Client: What is the starting design, and how does it sit on its target?

Consultant: It is a helical minibinder of 64 residues, and its target is a glycosyl transferase family 1 domain-containing protein from unclassified Ignavibacteria.

Target sequence: MEYLSIADVCIAPDQPNGLNEYLTLIKVMEYMKAKKPFVSFDLKETRDLAKGSGLYADSLDDFIQKILKIIDDPQLAAKLGKEGKAIIENEYLWEHSEKKLLSLYTKLLQ

Starting binder: MDEELREELERLVEEALRAARRRGDSKGERSRRVTRILSVVIEAVEEGRYELAIKILSAFLRRL

Structure prediction before any mutation:
Amino acid sequence: MEYLSIADVCIAPDQPNGLNEYLTLIKVMEYMKAKKPFVSFDLKETRDLAKGSGLYADSLDDFIQKILKIIDDPQLAAKLGKEGKAIIENEYLWEHSEKKLLSLYTKLLQ
Amino acid sequence: MDEELREELERLVEEALRAARRRGDSKGERSRRVTRILSVVIEAVEEGRYELAIKILSAFLRRL
């Protein structure tokens, strides 16, 4: 996504259902590669992948408040982005995450 | 319908830009916050989520 180089805080605003879970995982992996903090809705798969590199919301109001939290705290933003990049740069974790995404994608298309 | 949402978003963007230009921002902190929130607003608009973009920017302006 060409807008990642501009954004200081990224969003994955898809509600957690069906194919949106896959889309959320793809977005989150791209954000972690770009060393960008993000906010998404709370999904076990996303939380297991990205761990402490993003903020996870349980409602639309919570989602918006977490965006504002990162906007107001540049040190938090940097910490989240750094952690996400470190997770992705671990070749072992990245390879497992990619295989997990492909497996989930294959299941959803059946 | 989309035109009403677009017009409302444009009004809010103008309000945010006016806030970024106000005096009393000698270290540029307010201007940087406006720039950051507008990048999130652009992200939402690119996904076709105009109502989300409006909600995000409205919430930001109320805290500003």

Every structure and outcome here is predicted, and none is measured. The binder's second and third helices cover a hydrophobic patch that includes target I11, I67, L68 and I71. Around it, binder R33 and R63 form salt bridges with target D72, binder E47 pairs with target K27, and binder E43 hydrogen-bonds to the target's backbone. Each trial is compared with the parent, the best design so far.

Client: The first trial is V40L. In helix 2, binder V40 rests against target V9, I11 and I67. What happens?

Consultant: It ranks far lower, and no reliable pose emerges. Valine probably fills this hydrophobic space already, leaving little room for leucine's longer reach.

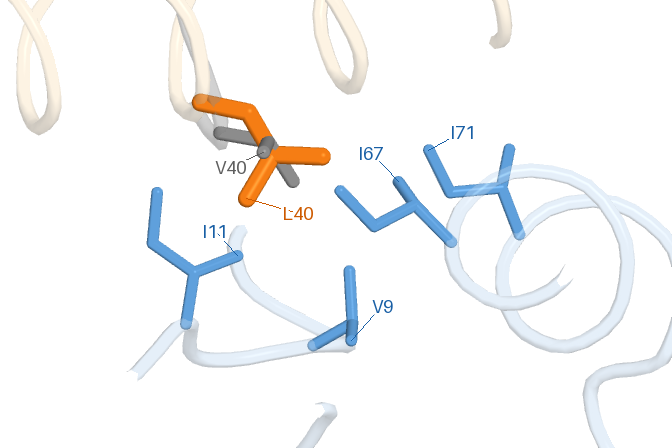
V40L near target V9, I11, I67 and I71, with the old side chain gray, the new one orange and target residues blue. Here and below, any dashes link polar atoms that lie close in one sampled model; the text follows the consensus of the predictions, so the two can differ.

Client: What about I42E? Binder I42, on the same helix, only grazes target Y3.

Consultant: This change is predicted to improve binding greatly, and it is carried forward. E42 has no lasting contact with the target, and binder V40 loses touch with target I11, so the contacts don't explain the gain. Glutamate may simply suit an exposed position better than isoleucine.

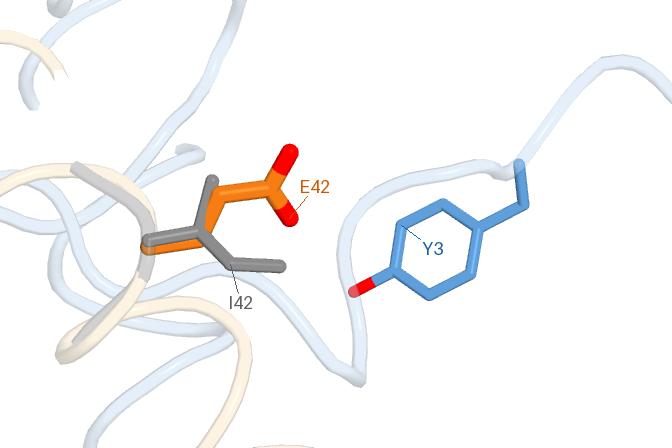
I42E beside target Y3.

Client: Binder R33 lies against target I71 and forms a salt bridge with D72. How does R33Y fare?

Consultant: It underperforms badly in silico, with no dependable placement on the target. Tyrosine can pack but has no positive charge, so losing the partner for target D72 is a likely cause.

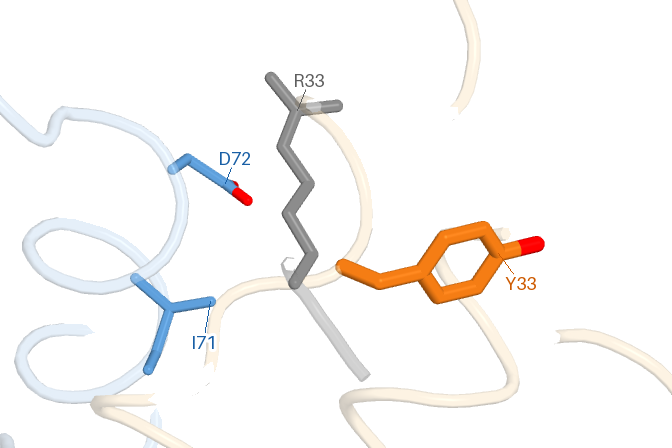
R33Y laid onto the parent's pose, with target I71 and D72.

Client: One helical turn along, binder I37 also contacts target I71. What does I37F do?

Consultant: The variant is expected to be a much weaker binder. The ring reaches target I64 and I67 as well as I71, but binder R36 and R49 lose their hydrogen bonds to the target's backbone. The extra bulk may shift the whole binder, so touching more residues need not mean fitting better.

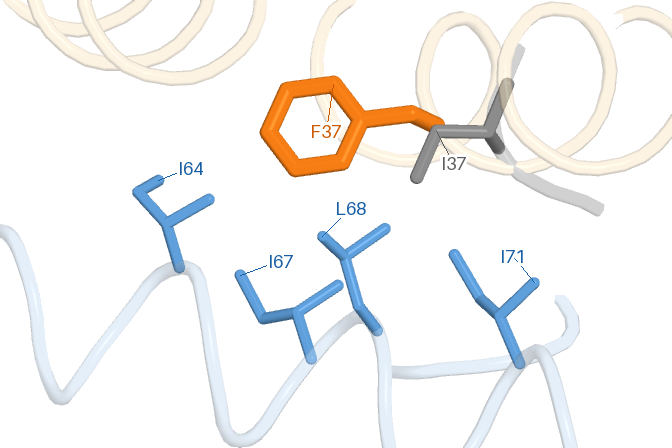
I37F among target I64, I67, L68 and I71.

Client: Binder E47 touches target P13 and pairs with K27, while sitting near the like charge of D14. And E47T?

Consultant: It ranks lower. Threonine keeps no steady hold on the target, and binder R49 loses its hydrogen bond to the backbone of target P13. The salt bridge seems to be worth more than relief from the neighbouring negative charge.

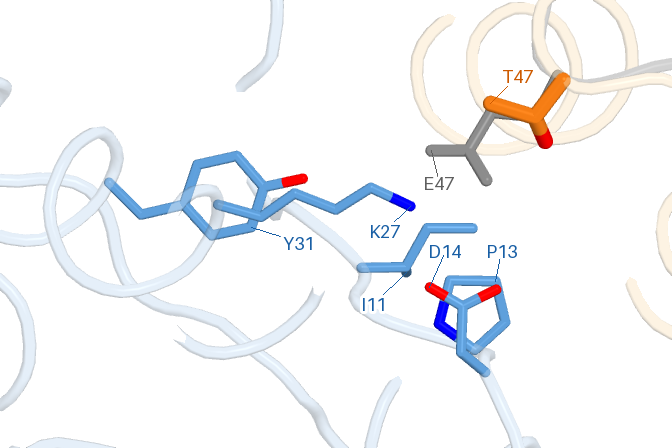
E47T with target I11, P13, D14, K27 and Y31.

Client: Suppose I37Y and E43L come together. Binder I37 contacts target I71, while binder E43 lies along target C10 and I11 and hydrogen-bonds to the I11 backbone.

Consultant: The pair is predicted to impair binding severely, and its pose is uncertain. Tyrosine may crowd the interface as phenylalanine seemed to, and leucine's side chain cannot hydrogen-bond. Either could be responsible.

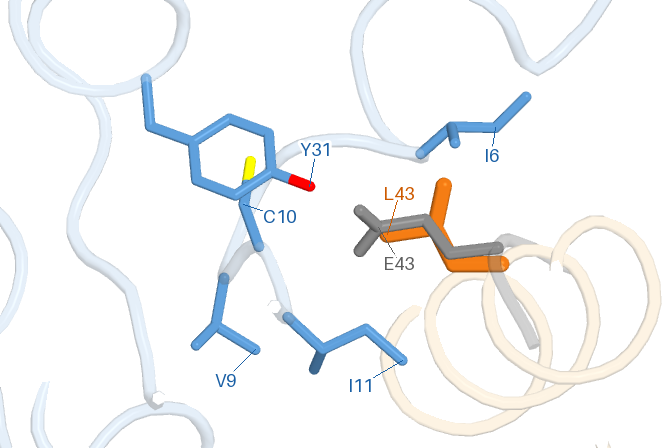
E43L, one of the paired changes, with target I6, V9, C10, I11 and Y31.

Client: How about E43R with F60Y? Binder E43 has those same contacts, and binder F60, in helix 3, leans on target L68.

Consultant: This design ranks far lower. R43 still lies along target C10 and I11 but lacks the backbone hydrogen bond, while Y60 stays on target L68. The missing bond is a plausible cause, though the added hydroxyl at 60 could also contribute.

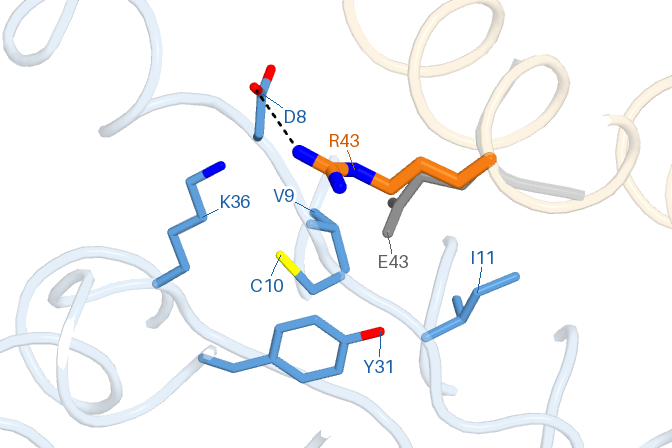
E43R, one of the paired changes, with target D8, V9, C10, I11, Y31 and K36.

Client: E47S again replaces the binder glutamate that meets target P13 and K27. What is the prediction?

Consultant: It is expected to be a weaker binder. Serine only brushes those residues, and binder R36 and R49 also give up contacts. As with threonine, a short neutral side chain appears unable to stand in for the charge pair.

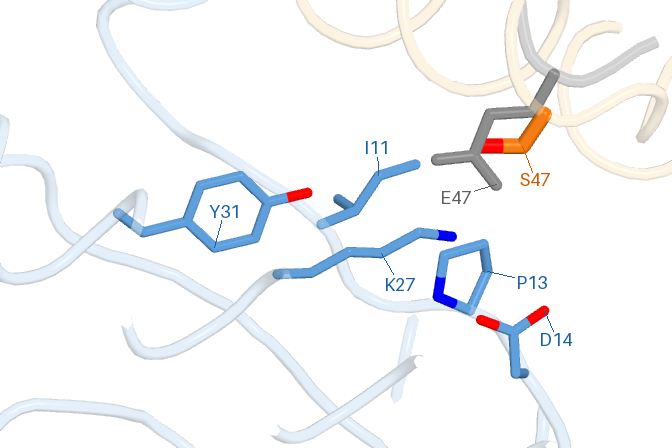
E47S with target I11, P13, D14, K27 and Y31.

Client: Binder I37 sits on target I71, and binder I56, in helix 3, on target I67. What comes of I37W plus I56F?

Consultant: Together they underperform heavily in silico, leaving no credible pose. Both enlarge side chains in the hydrophobic centre, which suggests overpacking. Every aromatic tried at 37 has accompanied a large drop, so I56F cannot be judged separately.

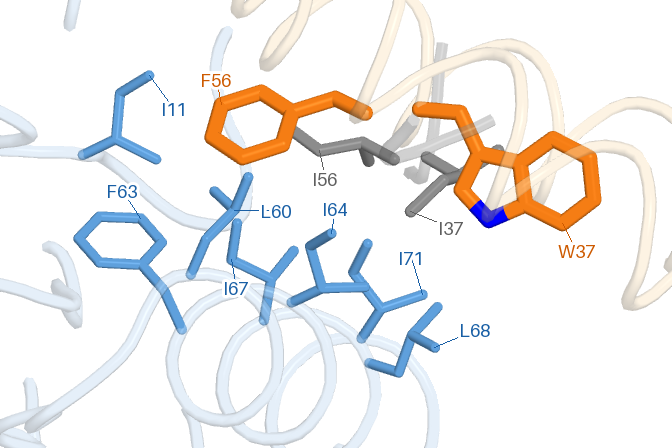
I56F and I37W with target I11, L60, F63, I64, I67, L68 and I71.

Client: Also in helix 3, binder K55 contacts target L60, and binder S58 has no regular partner on the target. How do K55L and S58E do together?

Consultant: They rank higher, and both enter the parent. L55 lightly touches target L60 and I64, while E58 stays clear of the target. Leucine may suit that hydrophobic edge, and glutamate generally favors a helix more than serine does, but neither change can be credited alone.

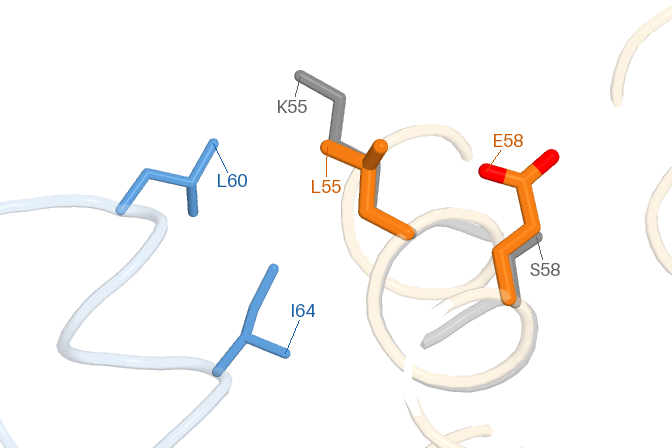
K55L and S58E with target L60 and I64.

Client: What of E29R? Binder E29, in helix 2, makes no consistent contact with the target.

Consultant: It ranks about level, so the parent stays. The arginine just reaches target D72. That aspartate already pairs with binder R33 and R63, so a further, glancing positive charge may add little.

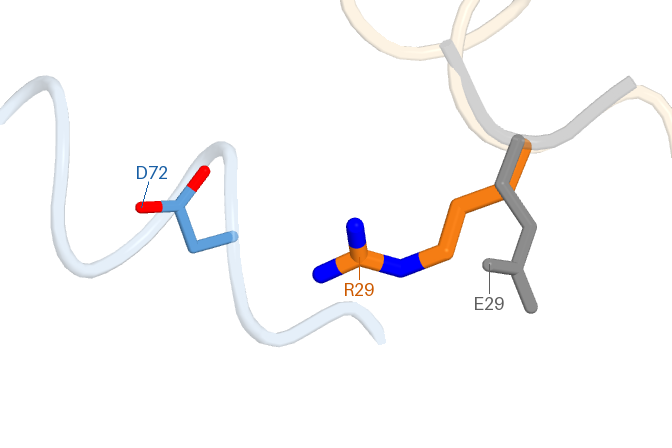
E29R near target D72.

Client: Binder R36 forms a salt bridge with target D8 and lies against I71. What does R36E bring?

Consultant: It is predicted to impair binding sharply, and no trustworthy pose remains. Reversing the charge would turn attraction to target D8 into repulsion, and the shorter side chain may cover I71 less well.

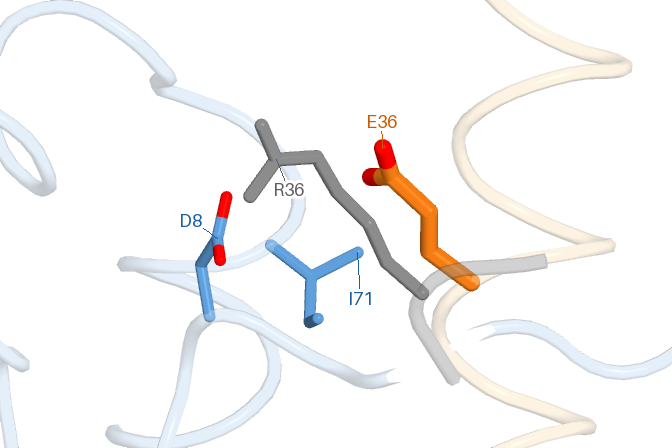
R36E laid onto the parent's pose, with target D8 and I71.

Client: In the loop after helix 2, binder R49 touches target P13 and hydrogen-bonds to its backbone. And R49Q?

Consultant: Predicted binding is essentially unchanged, and the change is not kept. Glutamine stays against target P13 without the hydrogen bond, while binder L52 picks up target I64. Arginine appears dispensable here.

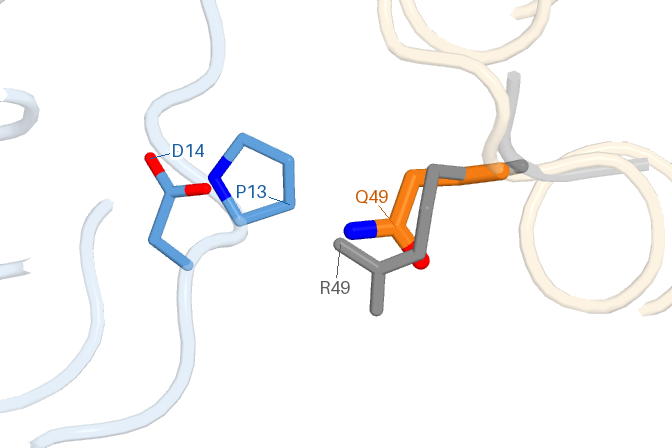
R49Q with target P13 and D14.

Client: Take V40T with L55W. In this parent, binder V40 contacts target I67, and binder L55 skims target L60 and I64.

Consultant: The combination is expected to be a far weaker binder, with no convincing pose. Threonine resembles valine in size but brings a hydroxyl into hydrophobic surroundings, and tryptophan may be too large at 55. Their effects cannot be separated.

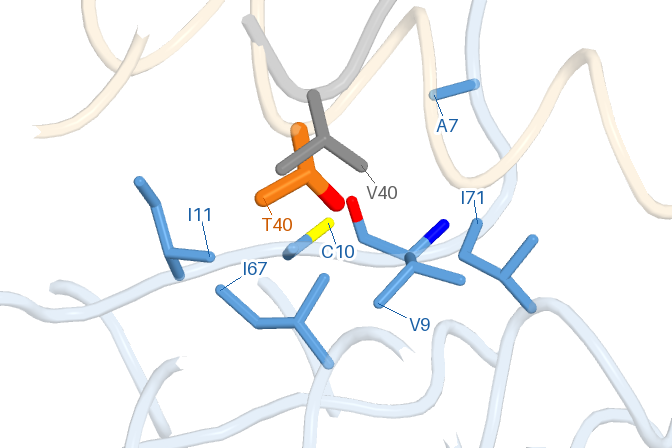
V40T, one of the paired changes, laid onto the parent's pose with target A7, V9, C10, I11, I67 and I71.

Client: Binder S39, in helix 2, makes faint contact with target I6 and A7. Does S39G alter anything?

Consultant: It performs much like the parent in silico and is not adopted. Glycine still grazes target A7, and binder I37 regains contact with target I71. The serine side chain seems to contribute little.

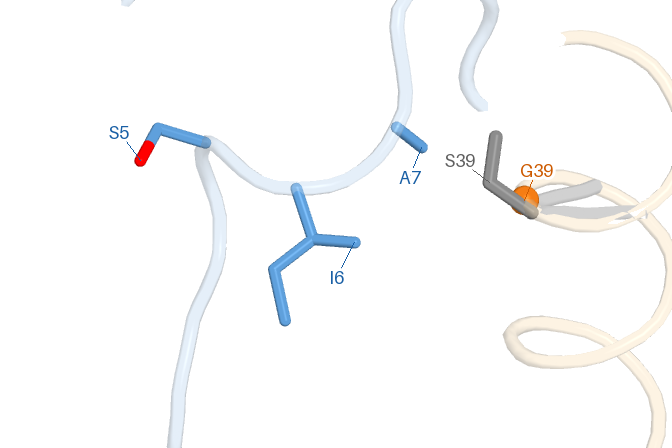
S39G with target S5, I6 and A7.

Client: How does E47D compare? Binder E47 still pairs with target K27, close to D14.

Consultant: It ranks about the same, so glutamate remains. Aspartate preserves the salt bridge to target K27, and binder R49 trades its backbone hydrogen bond for a salt bridge with target D14. Set beside threonine and serine, this suggests that charge matters more than length at 47.

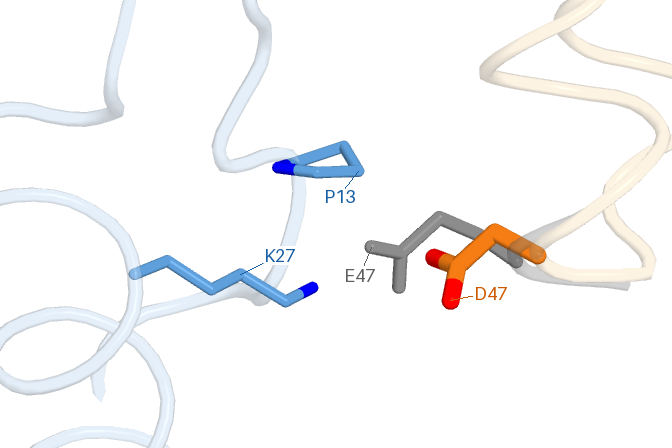
E47D with target P13 and K27.

Client: Binder E43 lies along target C10 and I11, hydrogen-bonding to the I11 backbone and to Y31. Binder R63 touches target L68 and pairs with D72. What follows from E43Y with R63V?

Consultant: That design ranks far lower and has no well-defined pose. A ring may fit poorly against the target's strand, and valine cannot form the salt bridge. Either loss could account for the drop.

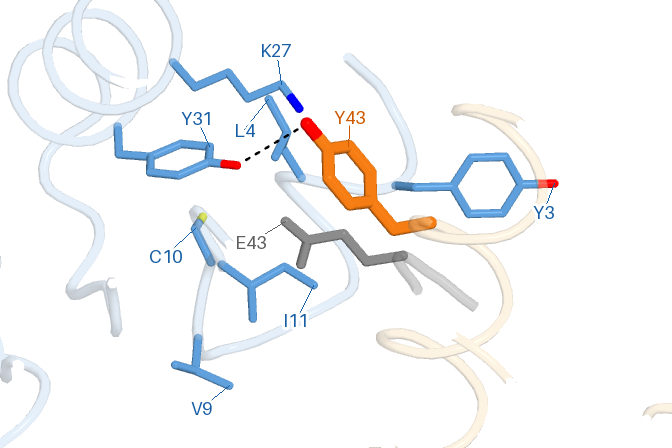
E43Y, one of the paired changes, with target Y3, L4, V9, C10, I11, K27 and Y31.

Client: And E43Q, replacing that same binder glutamate beside target C10, I11 and Y31?

Consultant: It is predicted to improve binding and becomes the parent. Q43 gives up the bond to target Y31 but hydrogen-bonds to the backbone of both V9 and I11, still resting on C10 and I11. Binder I37 and V40 also regain target I71 and I11, respectively. An amide can both donate and accept hydrogen bonds, which probably matches the exposed backbone better than a carboxylate does.

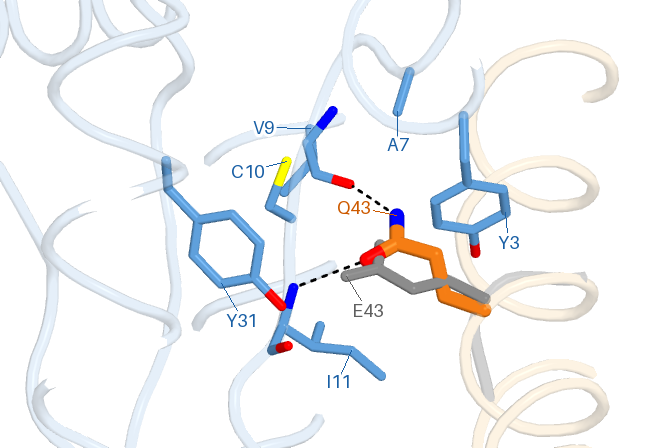
E43Q with target Y3, A7, V9, C10, I11 and Y31.

Client: Which design is best overall?

Consultant: The one carrying I42E, E43Q, K55L and S58E. It ranks far higher than the start, and its interface is predicted with confidence.

Final binder: MDEELREELERLVEEALRAARRRGDSKGERSRRVTRILSVVEQAVEEGRYELAILILEAFLRRL

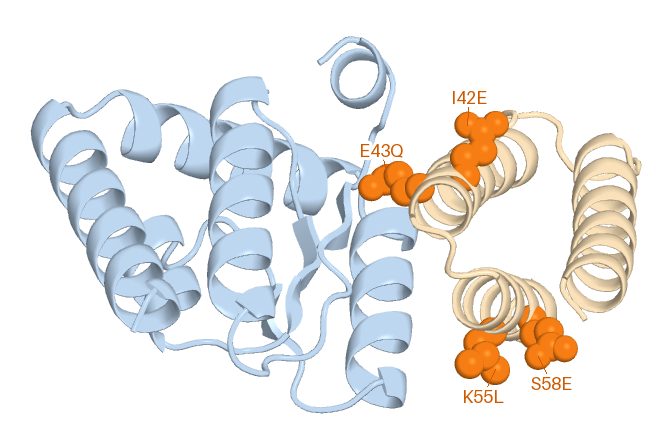
The final complex, with the target pale blue, the binder pale orange and side chains that differ from the start as orange spheres.

Client: So what does this target want from a binder?

Consultant: The predictions favor a snug hydrophobic centre, with binder V40 and I37 against target V9, I11, I67 and I71. Binder I56 and F60 extend that surface over target I67 and L68, though they were only changed in pairs. At binder 43, the preference is for glutamine, bonding to the target's backbone.

Around the rim, they favor matched charges: arginine at binder 33 and 36 for target D72 and D8, and either acid at 47 for target K27. Binder R63 also pairs with target D72, but its separate value is untested. Glutamate is favored at the peripheral position 42, as is L55 together with E58, while 29, 39 and 49 tolerate the changes tried.

The predictions argue against extra bulk at 37 or 40, removing or reversing the paired charges at 33, 36 and 47, and, less certainly, side chains at 43 that give up the hydrogen bond to the target's backbone.